A HicB-like antitoxin and a small helical binder: which changes improve the design?

The target, a HicB-like antitoxin domain from Enterobacterales: MRYPVFVFMTKSGTYDGYFVDAIGCFFAGDTFDEALRDAELSFKQYMEVLAEDGGHTPAPSDEAACIDDPRLAQDNGVLAFVEIVHQA
The starting binder, an 89-residue minibinder: SMSMAEQVADIVDKEVNNFVDNAERLGGLAEKLAFKVLKVRVLSKAEAVEGVSEEIIDLIEEFFREVSEEGLDTLEEKARELMDKIREN

In silico complex, binder last:
Amino acid sequence: MRYPVFVFMTKSGTYDGYFVDAIGCFFAGDTFDEALRDAELSFKQYMEVLAEDGGHTPAPSDEAACIDDPRLAQDNGVLAFVEIVHQA
Amino acid sequence: SMSMAEQVADIVDKEVNNFVDNAERLGGLAEKLAFKVLKVRVLSKAEAVEGVSEEIIDLIEEFFREVSEEGLDTLEEKARELMDKIREN
Repeated sequence: MRYPVFVFMTKSGTYDGYFVDAIGCFFAGDTFDEALRDAELSFKQYMEVLAEDGGHTPAPSDEAACIDDPRLAQDNGVLAFVEIVHQA
Repeated sequence: SMSMAEQVADIVDKEVNNFVDNAERLGGLAEKLAFKVLKVRVLSKAEAVEGVSEEIIDLIEEFFREVSEEGLDTLEEKARELMDKIREN
């Protein structure tokens, strides 16, 4: 499944981001590509913690739902997608 | 190349700053969930650092316990204290 993320550059020139559909699922990296790899790890750890609390994996939003999200412009960020492989 | 202590301190710094930068948009249960995830992220990354000592892992665990007990408003101050303790080892 492809999950939308917002990624933005910090003042120090590193990258921060968060998942549109997973409230509180943050990630970071020294480069854009490292940030996206960290996003996959962060989402898996988020799902483990969420499952302990009895929560369900959120469904991904599509690109159309994200383009008009005010958070994208607010942070001067970019929209990207992270491939998440769900284990049965 | 960075020393073990500098690598672990850098992990704490980056993870806490990432959390702080994003937590202002959260409240209530979402913030608590994000804090639990922060602990998992910091510990898993620190444990992956070659040569990390059990003393440093214990310092990190104590830090998360103290913040949990005293409140998230203590996070940044206690993170700076933790990083100083890590660098001293």

Where does the binder sit? HicB-type antitoxins are known for neutralizing partner toxins in bacteria. On this one the site combines the strand residues F8, D16, G17, Y18, F26, F27 and A28, the loop residues I23, G24 and D30, and a helical face with D38, S42, Q45, Y46, V49, L50, D53, R71 and D75. It is therefore a greasy, partly aromatic surface ringed by acids. The starting binder meets it with its first two helices. On helix 1, N18 hydrogen-bonds to target D16 and to the backbone of target F27, N22 and L26 pack on target F26, and R25 forms a salt bridge with target D75. On helix 2, L33 and V37 pack around target Y46 and V49, while K36, R41 and K45 pair with target acids. Two binder acids, E15 and D21, lie uncomfortably near target D38 and D16.

How far can the outcomes be trusted? All structures and outcomes here are calculated, not measured, and only experiments could confirm them. Each round edits the parent sequence, meaning the best design so far.

1. What happens when helix 2 of the binder takes L33F, R41S and S44A together?
Result: The trio is disfavored by the calculation, by a plain margin, and the parent sequence stays. In the parent sequence, L33 packs on target Y46, V49 and L50, R41 pairs with target D38 and hydrogen-bonds to S42, and S44 hydrogen-bonds to Q45. The edited binder has no reliable predicted placement, so its new contacts cannot be read. A likely factor is polarity: serine lacks the charge of R41, and alanine lacks the hydroxyl of S44. The round cannot say how much L33F contributes.

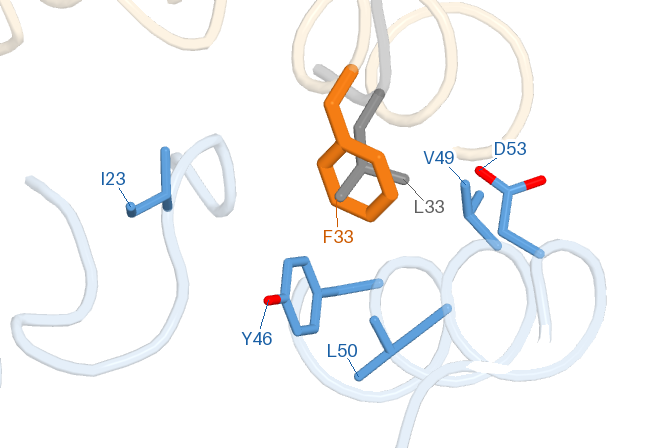
Close-up of L33F, with the old side chain gray, the new one orange, and target residues I23, Y46, V49, L50 and D53 blue. These views use one predicted model apiece and draw its polar contacts as dashes; the description keeps to bonds found in a majority of the models.

2. Can N18 on helix 1 become an acid while V40 on helix 2 is trimmed, as N18D plus V40A?
Result: The pair underperforms in silico, and the parent sequence is kept. N18 starts with hydrogen bonds to target D16 and to the backbone of F27, and it packs on A28. D18 shows none of these and instead sits close to D16, acid beside acid. A40 still packs on target Q45, as V40 does, though L33 loses its contact with V49. Repulsion between the two acids probably hurts, but the edits are not separated here.

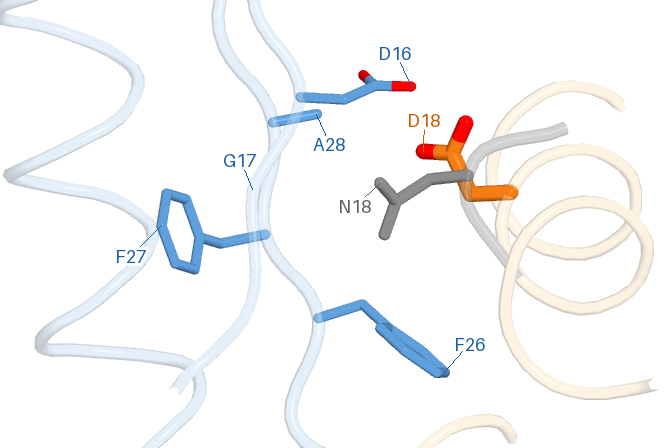
Close-up of N18D, with target residues D16, G17, F26, F27 and A28.

3. Does a bulkier side chain at the start of helix 2, A34V, fill space usefully?
Result: This single edit is expected to hurt, and the parent sequence does not change. A34 packs on target G24. V34 keeps that contact and adds one to F26, so the contact list grows while the prediction worsens. The contacts do not explain the loss; a tight fit around G24 that leaves little room for extra bulk is one possibility.

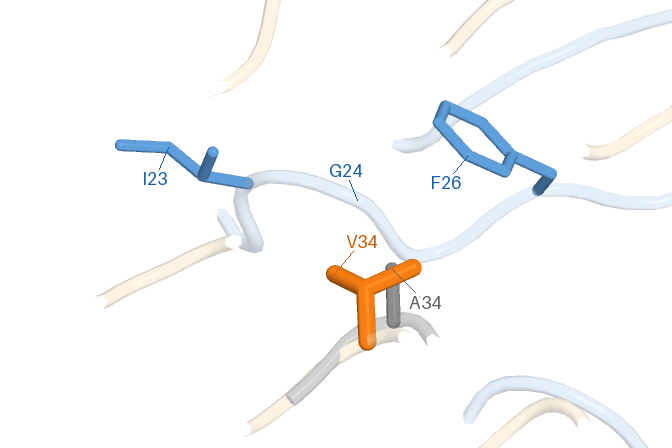
Close-up of A34V, with target residues I23, G24 and F26.

4. What if N18D returns in the company of A30L, in the loop between helices 1 and 2, and S44A on helix 2?
Result: The combination is predicted to be damaging, by a large margin, and is not carried forward. N18 and S44 give up the polar partners described above, D16 and the F27 backbone for one, Q45 for the other. A30 has only slight contact with target I23 beforehand. No trustworthy pose emerges for the edited binder, so the fate of L30 is unknown. Placing an acid near D16 is again a plausible problem, but the blame cannot be divided among three edits.

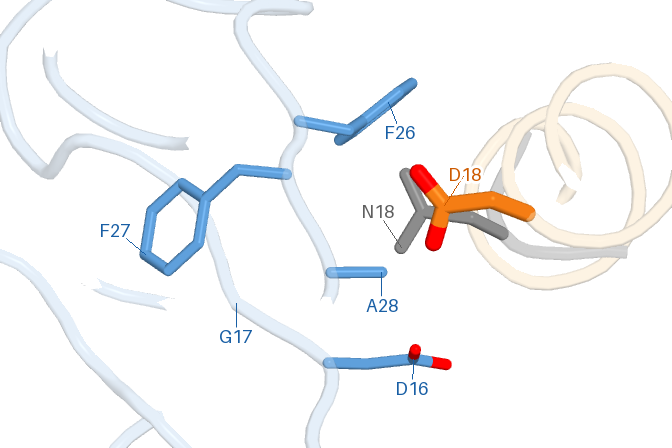
Close-up of N18D, with target residues D16, G17, F26, F27 and A28.

5. How does the binder respond to F19I on helix 1 and V40Q on helix 2?
Result: Together they are strongly disfavored by the calculation, leaving the parent sequence in place. F19 lies at the margin of the interface, with light contact to target F26, and V40 packs on target Q45. The model does not settle on a pose for the variant, so neither replacement can be judged by its contacts. The loss of an aromatic ring facing the aromatic F26 may matter, though V40Q could equally be responsible.

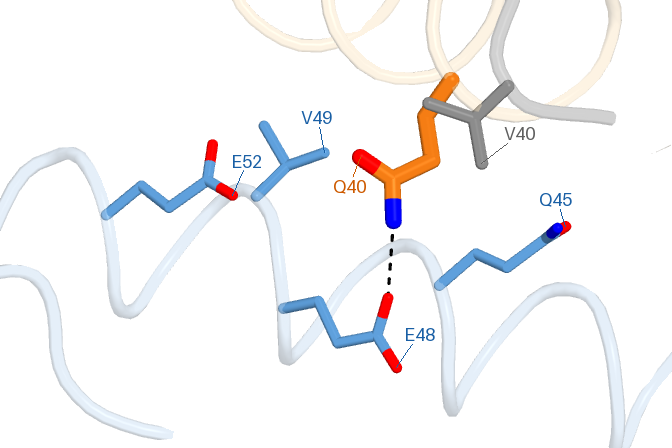
Close-up of V40Q, with target residues Q45, E48, V49 and E52.

6. Can a polar residue serve in the loop between the first two helices, as A30N?
Result: Yes, this edit alone is predicted to be advantageous by a large margin, and N30 joins the parent sequence. Its own contact hardly changes, since A30 and N30 both touch target I23 only lightly. The visible gains are on helix 1, where N22 now hydrogen-bonds to the backbone of target G17 and packs on it, and R25 packs on F8. Asparagine is polar and often suits loops, so the edit may work by settling helix 1 rather than by gripping the target itself.

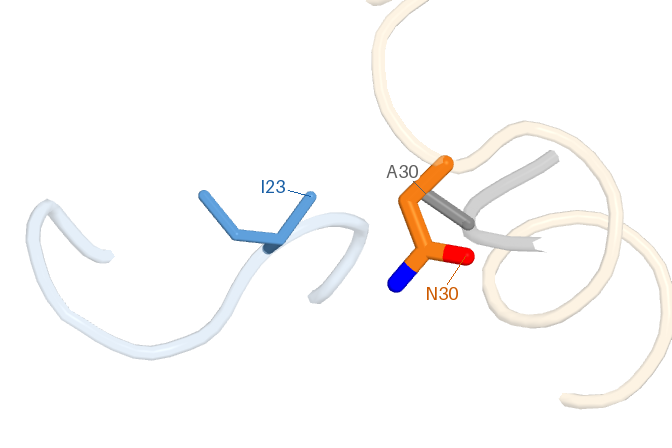
Close-up of A30N, with target residue I23.

7. Are the positive charges on helix 2 needed, or can K36A and R41E replace them?
Result: The double edit badly underperforms in silico, and the parent sequence holds. K36 packs on target V49 and forms a salt bridge with D53, while R41 has its salt bridge with D38 and hydrogen bond to S42. The variant's placement is too uncertain to read. The chemistry still offers a simple inference: A36 cannot pair with an acid, and E41 would bring negative charge towards D38.

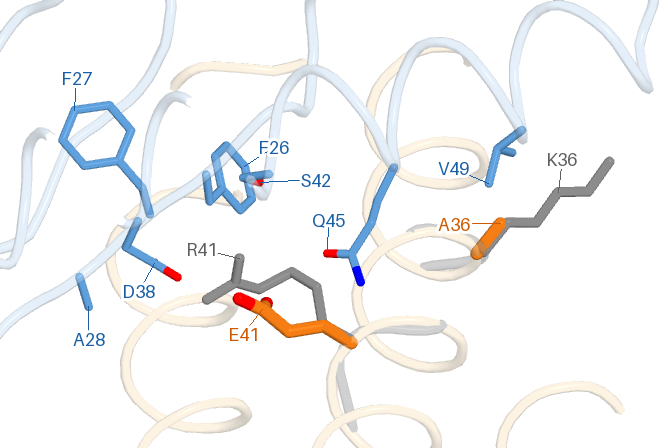
Close-up of R41E and K36A, the variant laid onto the earlier design's pose, with target residues F26, F27, A28, D38, S42, Q45 and V49.

8. What do more hydrophobic side chains bring, in the form of K14L and A23I on helix 1 and A34M on helix 2?
Result: The three are expected to hurt, and severely, so none is kept. K14 and A23 begin with only light contact, to target D30 and F26 respectively, and L14 and I23 hold no steady contact at all. M34 packs on G24 and F26 just as A34 does. Some neighbors gain, with N18 bonding to D16 and L26 reaching target I23, but N22 loses G17 and R25 loses its salt bridge with D16. Losing those polar contacts is a reasonable explanation, without showing which edit causes it.

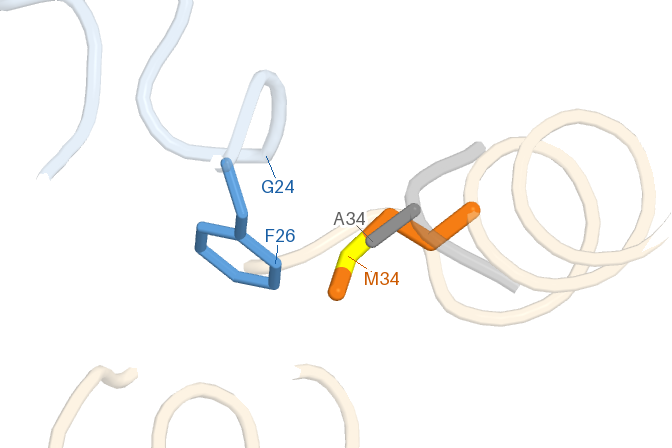
Close-up of A34M, with target residues G24 and F26.

9. Can greasy bulk move along helix 1, with A23L adding it and L26T removing it?
Result: The pair outperforms the parent sequence in silico, by a plain margin, and both edits are carried forward. L23 now packs on target F26, which A23 only grazes. T26 keeps its contact with Y18 but gives up those of L26 with F26 and R71. Elsewhere N30 gains a hydrogen bond to the backbone of target I23, and L33 regains L50. Leucine's larger hydrophobic surface probably suits F26, although the share due to L26T is not isolated.

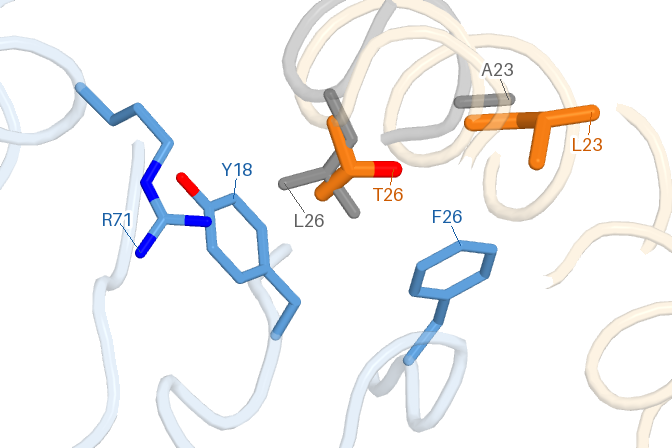
Close-up of L26T and A23L, with target residues Y18, F26 and R71.

10. Would larger side chains around the helix 1 to helix 2 turn help, as N30L, L33Y and A34Y?
Result: They are predicted to be damaging, by a large margin, and the parent sequence stands. Before the change, N30 hydrogen-bonds to the backbone of target I23, L33 packs on Y46, V49 and L50, and A34 packs on G24 and F26. Afterwards no dependable pose is found. L30 cannot make the hydrogen bond of N30, and two tyrosines add much bulk where the fit already looks close, so either could contribute.

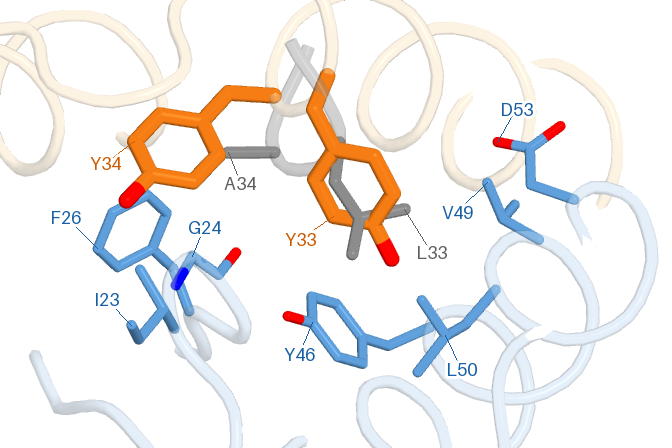
Close-up of L33Y and A34Y, with target residues I23, G24, F26, Y46, V49, L50 and D53.

11. Can hydrophobic residues take over from polar ones at R25F, T26V and K45L?
Result: The set is heavily disfavored by the calculation and is dropped. On helix 1, R25 packs on target F8 and Y18 and forms salt bridges with D16 and D75, while T26 packs on Y18. On helix 2, K45 pairs with D38. The variant's pose is not reliable enough to describe. Two positive charges vanish from beside target acids, which is the likeliest cause, while the effect of T26V stays unknown.

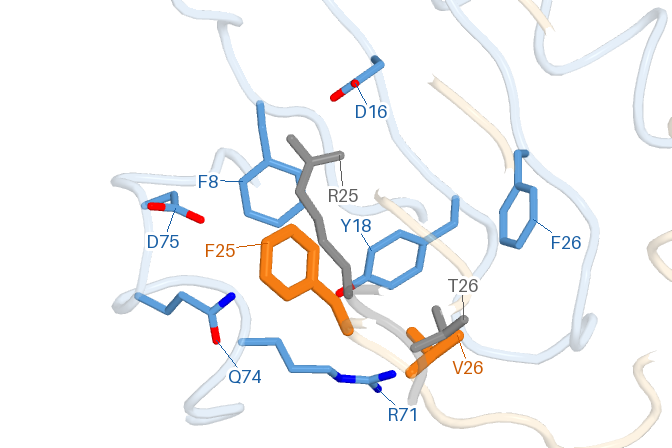
Close-up of R25F and T26V, with target residues F8, D16, Y18, F26, R71, Q74 and D75.

12. What follows from F19L on helix 1 with L33K and R41K on helix 2?
Result: This trio falls far behind the parent sequence in the prediction and is rejected. Many contacts survive or even grow. L19 still packs on target F26, K41 keeps D38 and S42 and adds the F26 backbone, and K33 gains a salt bridge with D53. Against that, K33 loses V49, N22 loses G17, and E15 comes close to D38, acid to acid. The contact list does not fully account for so large a drop; a charged lysine in the greasy spot of L33 is one candidate.

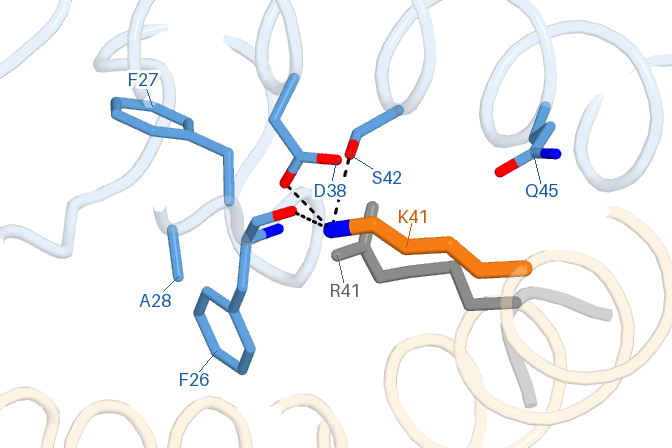
Close-up of R41K, with target residues F26, F27, A28, D38, S42 and Q45.

13. Does an edit far from the interface matter, such as M83K on helix 4?
Result: It is predicted to be tolerated, with about the same outcome as before, and the parent sequence is left as it was. Neither M83 nor K83 has a steady contact with the target. That fits a position facing away from the site, where a change of charge has little to act on.

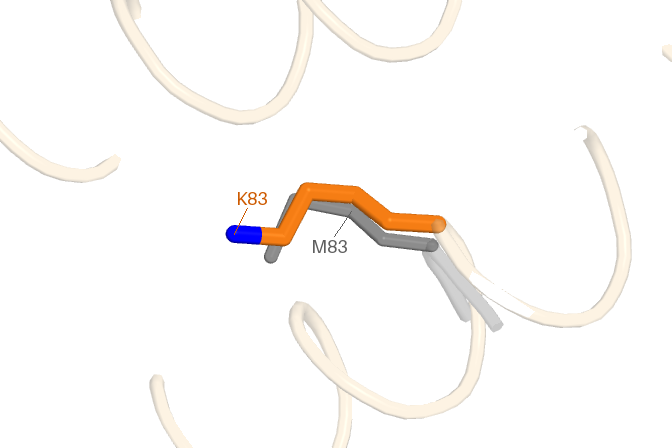
Close-up of M83K, where no target residue is close enough to be drawn.

14. What about gentler swaps at F19Y on helix 1 and K45R on helix 2, with E61R on helix 3?
Result: The three together are predicted to be advantageous, by a plain margin, and all enter the parent sequence. Y19 packs on target F26 as F19 does, and R45 keeps the salt bridge with D38. Residue 61 has no steady contact before or after. N18 gains a hydrogen bond to D16, and S44 gains one to Q45. The edits at the interface preserve aromaticity and positive charge, which may be why they are accepted, but the source of the gain is not resolved.

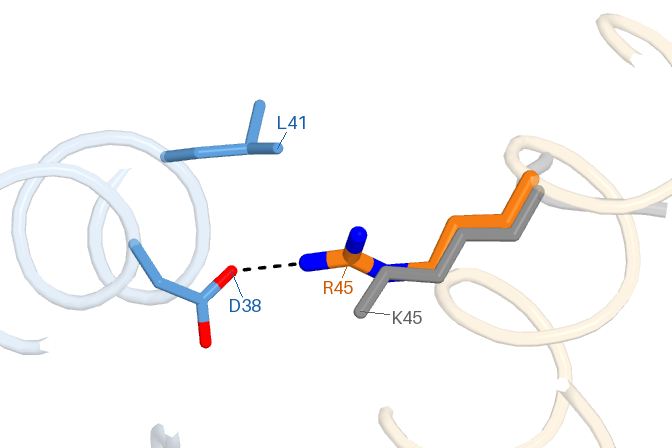
Close-up of K45R, with target residues D38 and L41.

15. Is the charge of R25 on helix 1 essential, or will R25I do?
Result: This lone edit is expected to hurt, and by a large margin, so R25 remains. R25 packs on target F8 and Y18 and forms a salt bridge with D16. I25 still packs on F8 and Y18, and also touches D75, but the salt bridge is gone and N22 loses its packing on G17. Since the greasy contacts persist, the missing positive charge is the most likely reason.

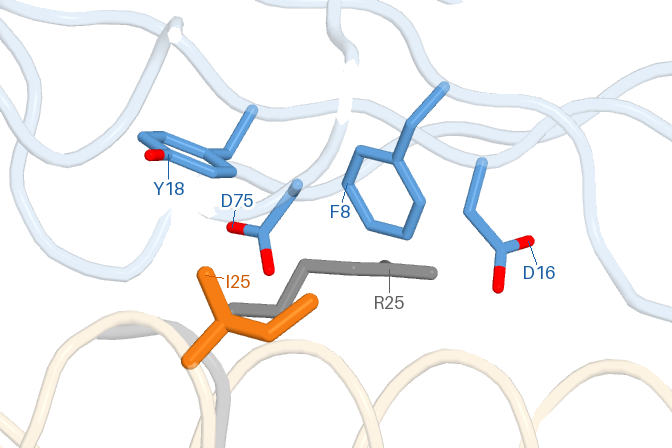
Close-up of R25I, with target residues F8, D16, Y18 and D75.

16. Can an aromatic ring replace leucine against target F26, as L23F on helix 1?
Result: The edit is disfavored by the calculation, by a plain margin, and L23 is retained. Both L23 and F23 pack on F26, so the direct contact looks alike. The recorded difference lies nearby, where N18 loses its hydrogen bond to D16. Phenylalanine's larger size may disturb that neighbor, though this is only an inference.

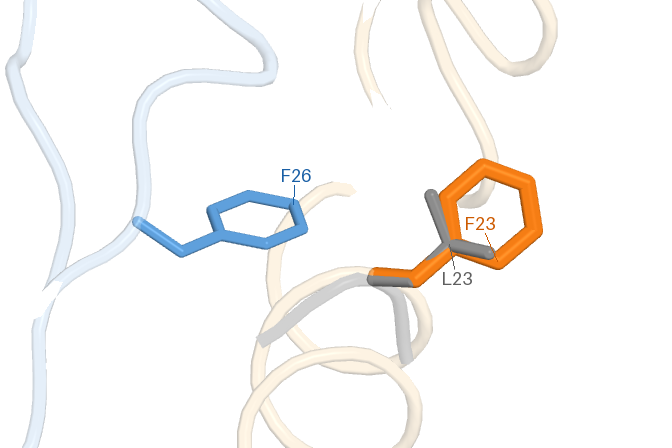
Close-up of L23F, with target residue F26.

Which design comes out on top? It is the parent sequence left after round 16, which carries F19Y, A23L, L26T, A30N, K45R and E61R, and which is predicted to be far better than the starting binder.
The final binder: SMSMAEQVADIVDKEVNNYVDNLERTGGLNEKLAFKVLKVRVLSRAEAVEGVSEEIIDLIREFFREVSEEGLDTLEEKARELMDKIREN

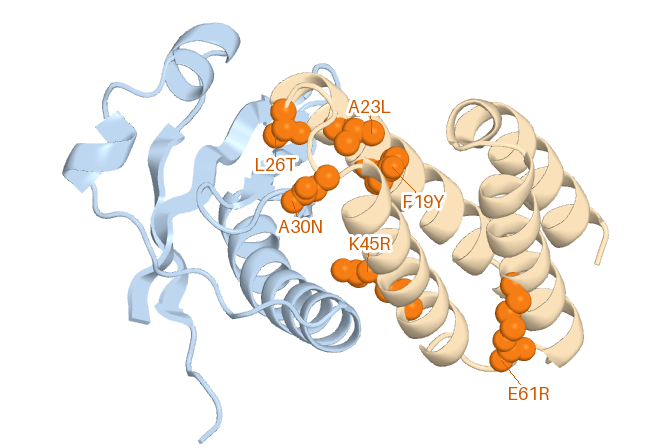
The whole final complex, target pale blue and binder pale orange, with the side chains that differ from the start as orange spheres.

What does this target want from a binder? The predictions favor a greasy center with polar and positive groups around it. At the center, L33 and V37 cover target Y46 and V49, and L23 covers F26. Phenylalanine, tyrosine and lysine at 33 appear only in losing combinations, so leucine is the safer choice there, while phenylalanine at 23 loses by itself. Position 34 favors small alanine: valine loses alone, and methionine and tyrosine lose in company. At 19 an aromatic residue seems preferable, since isoleucine and leucine appear only in losing sets.

Around that center, the target's acids call for positive partners. The clearest case is R25 beside D16, because R25I fails alone. K36 near D53, and R41 and R45 near D38, follow the same logic, with evidence only from combined edits. N18 and N30 suit polar side chains that can hydrogen-bond. A30N helps by itself, whereas N18D and leucine at 30 occur only in losing groups.

What should be avoided? The predictions advise against acids facing D16 or D38, against extra bulk near G24, and against trading charged contacts for greasy ones. D21 still sits close to D16 in the final design, an untested weak point. A longer contact list is also no guarantee, as A34V shows.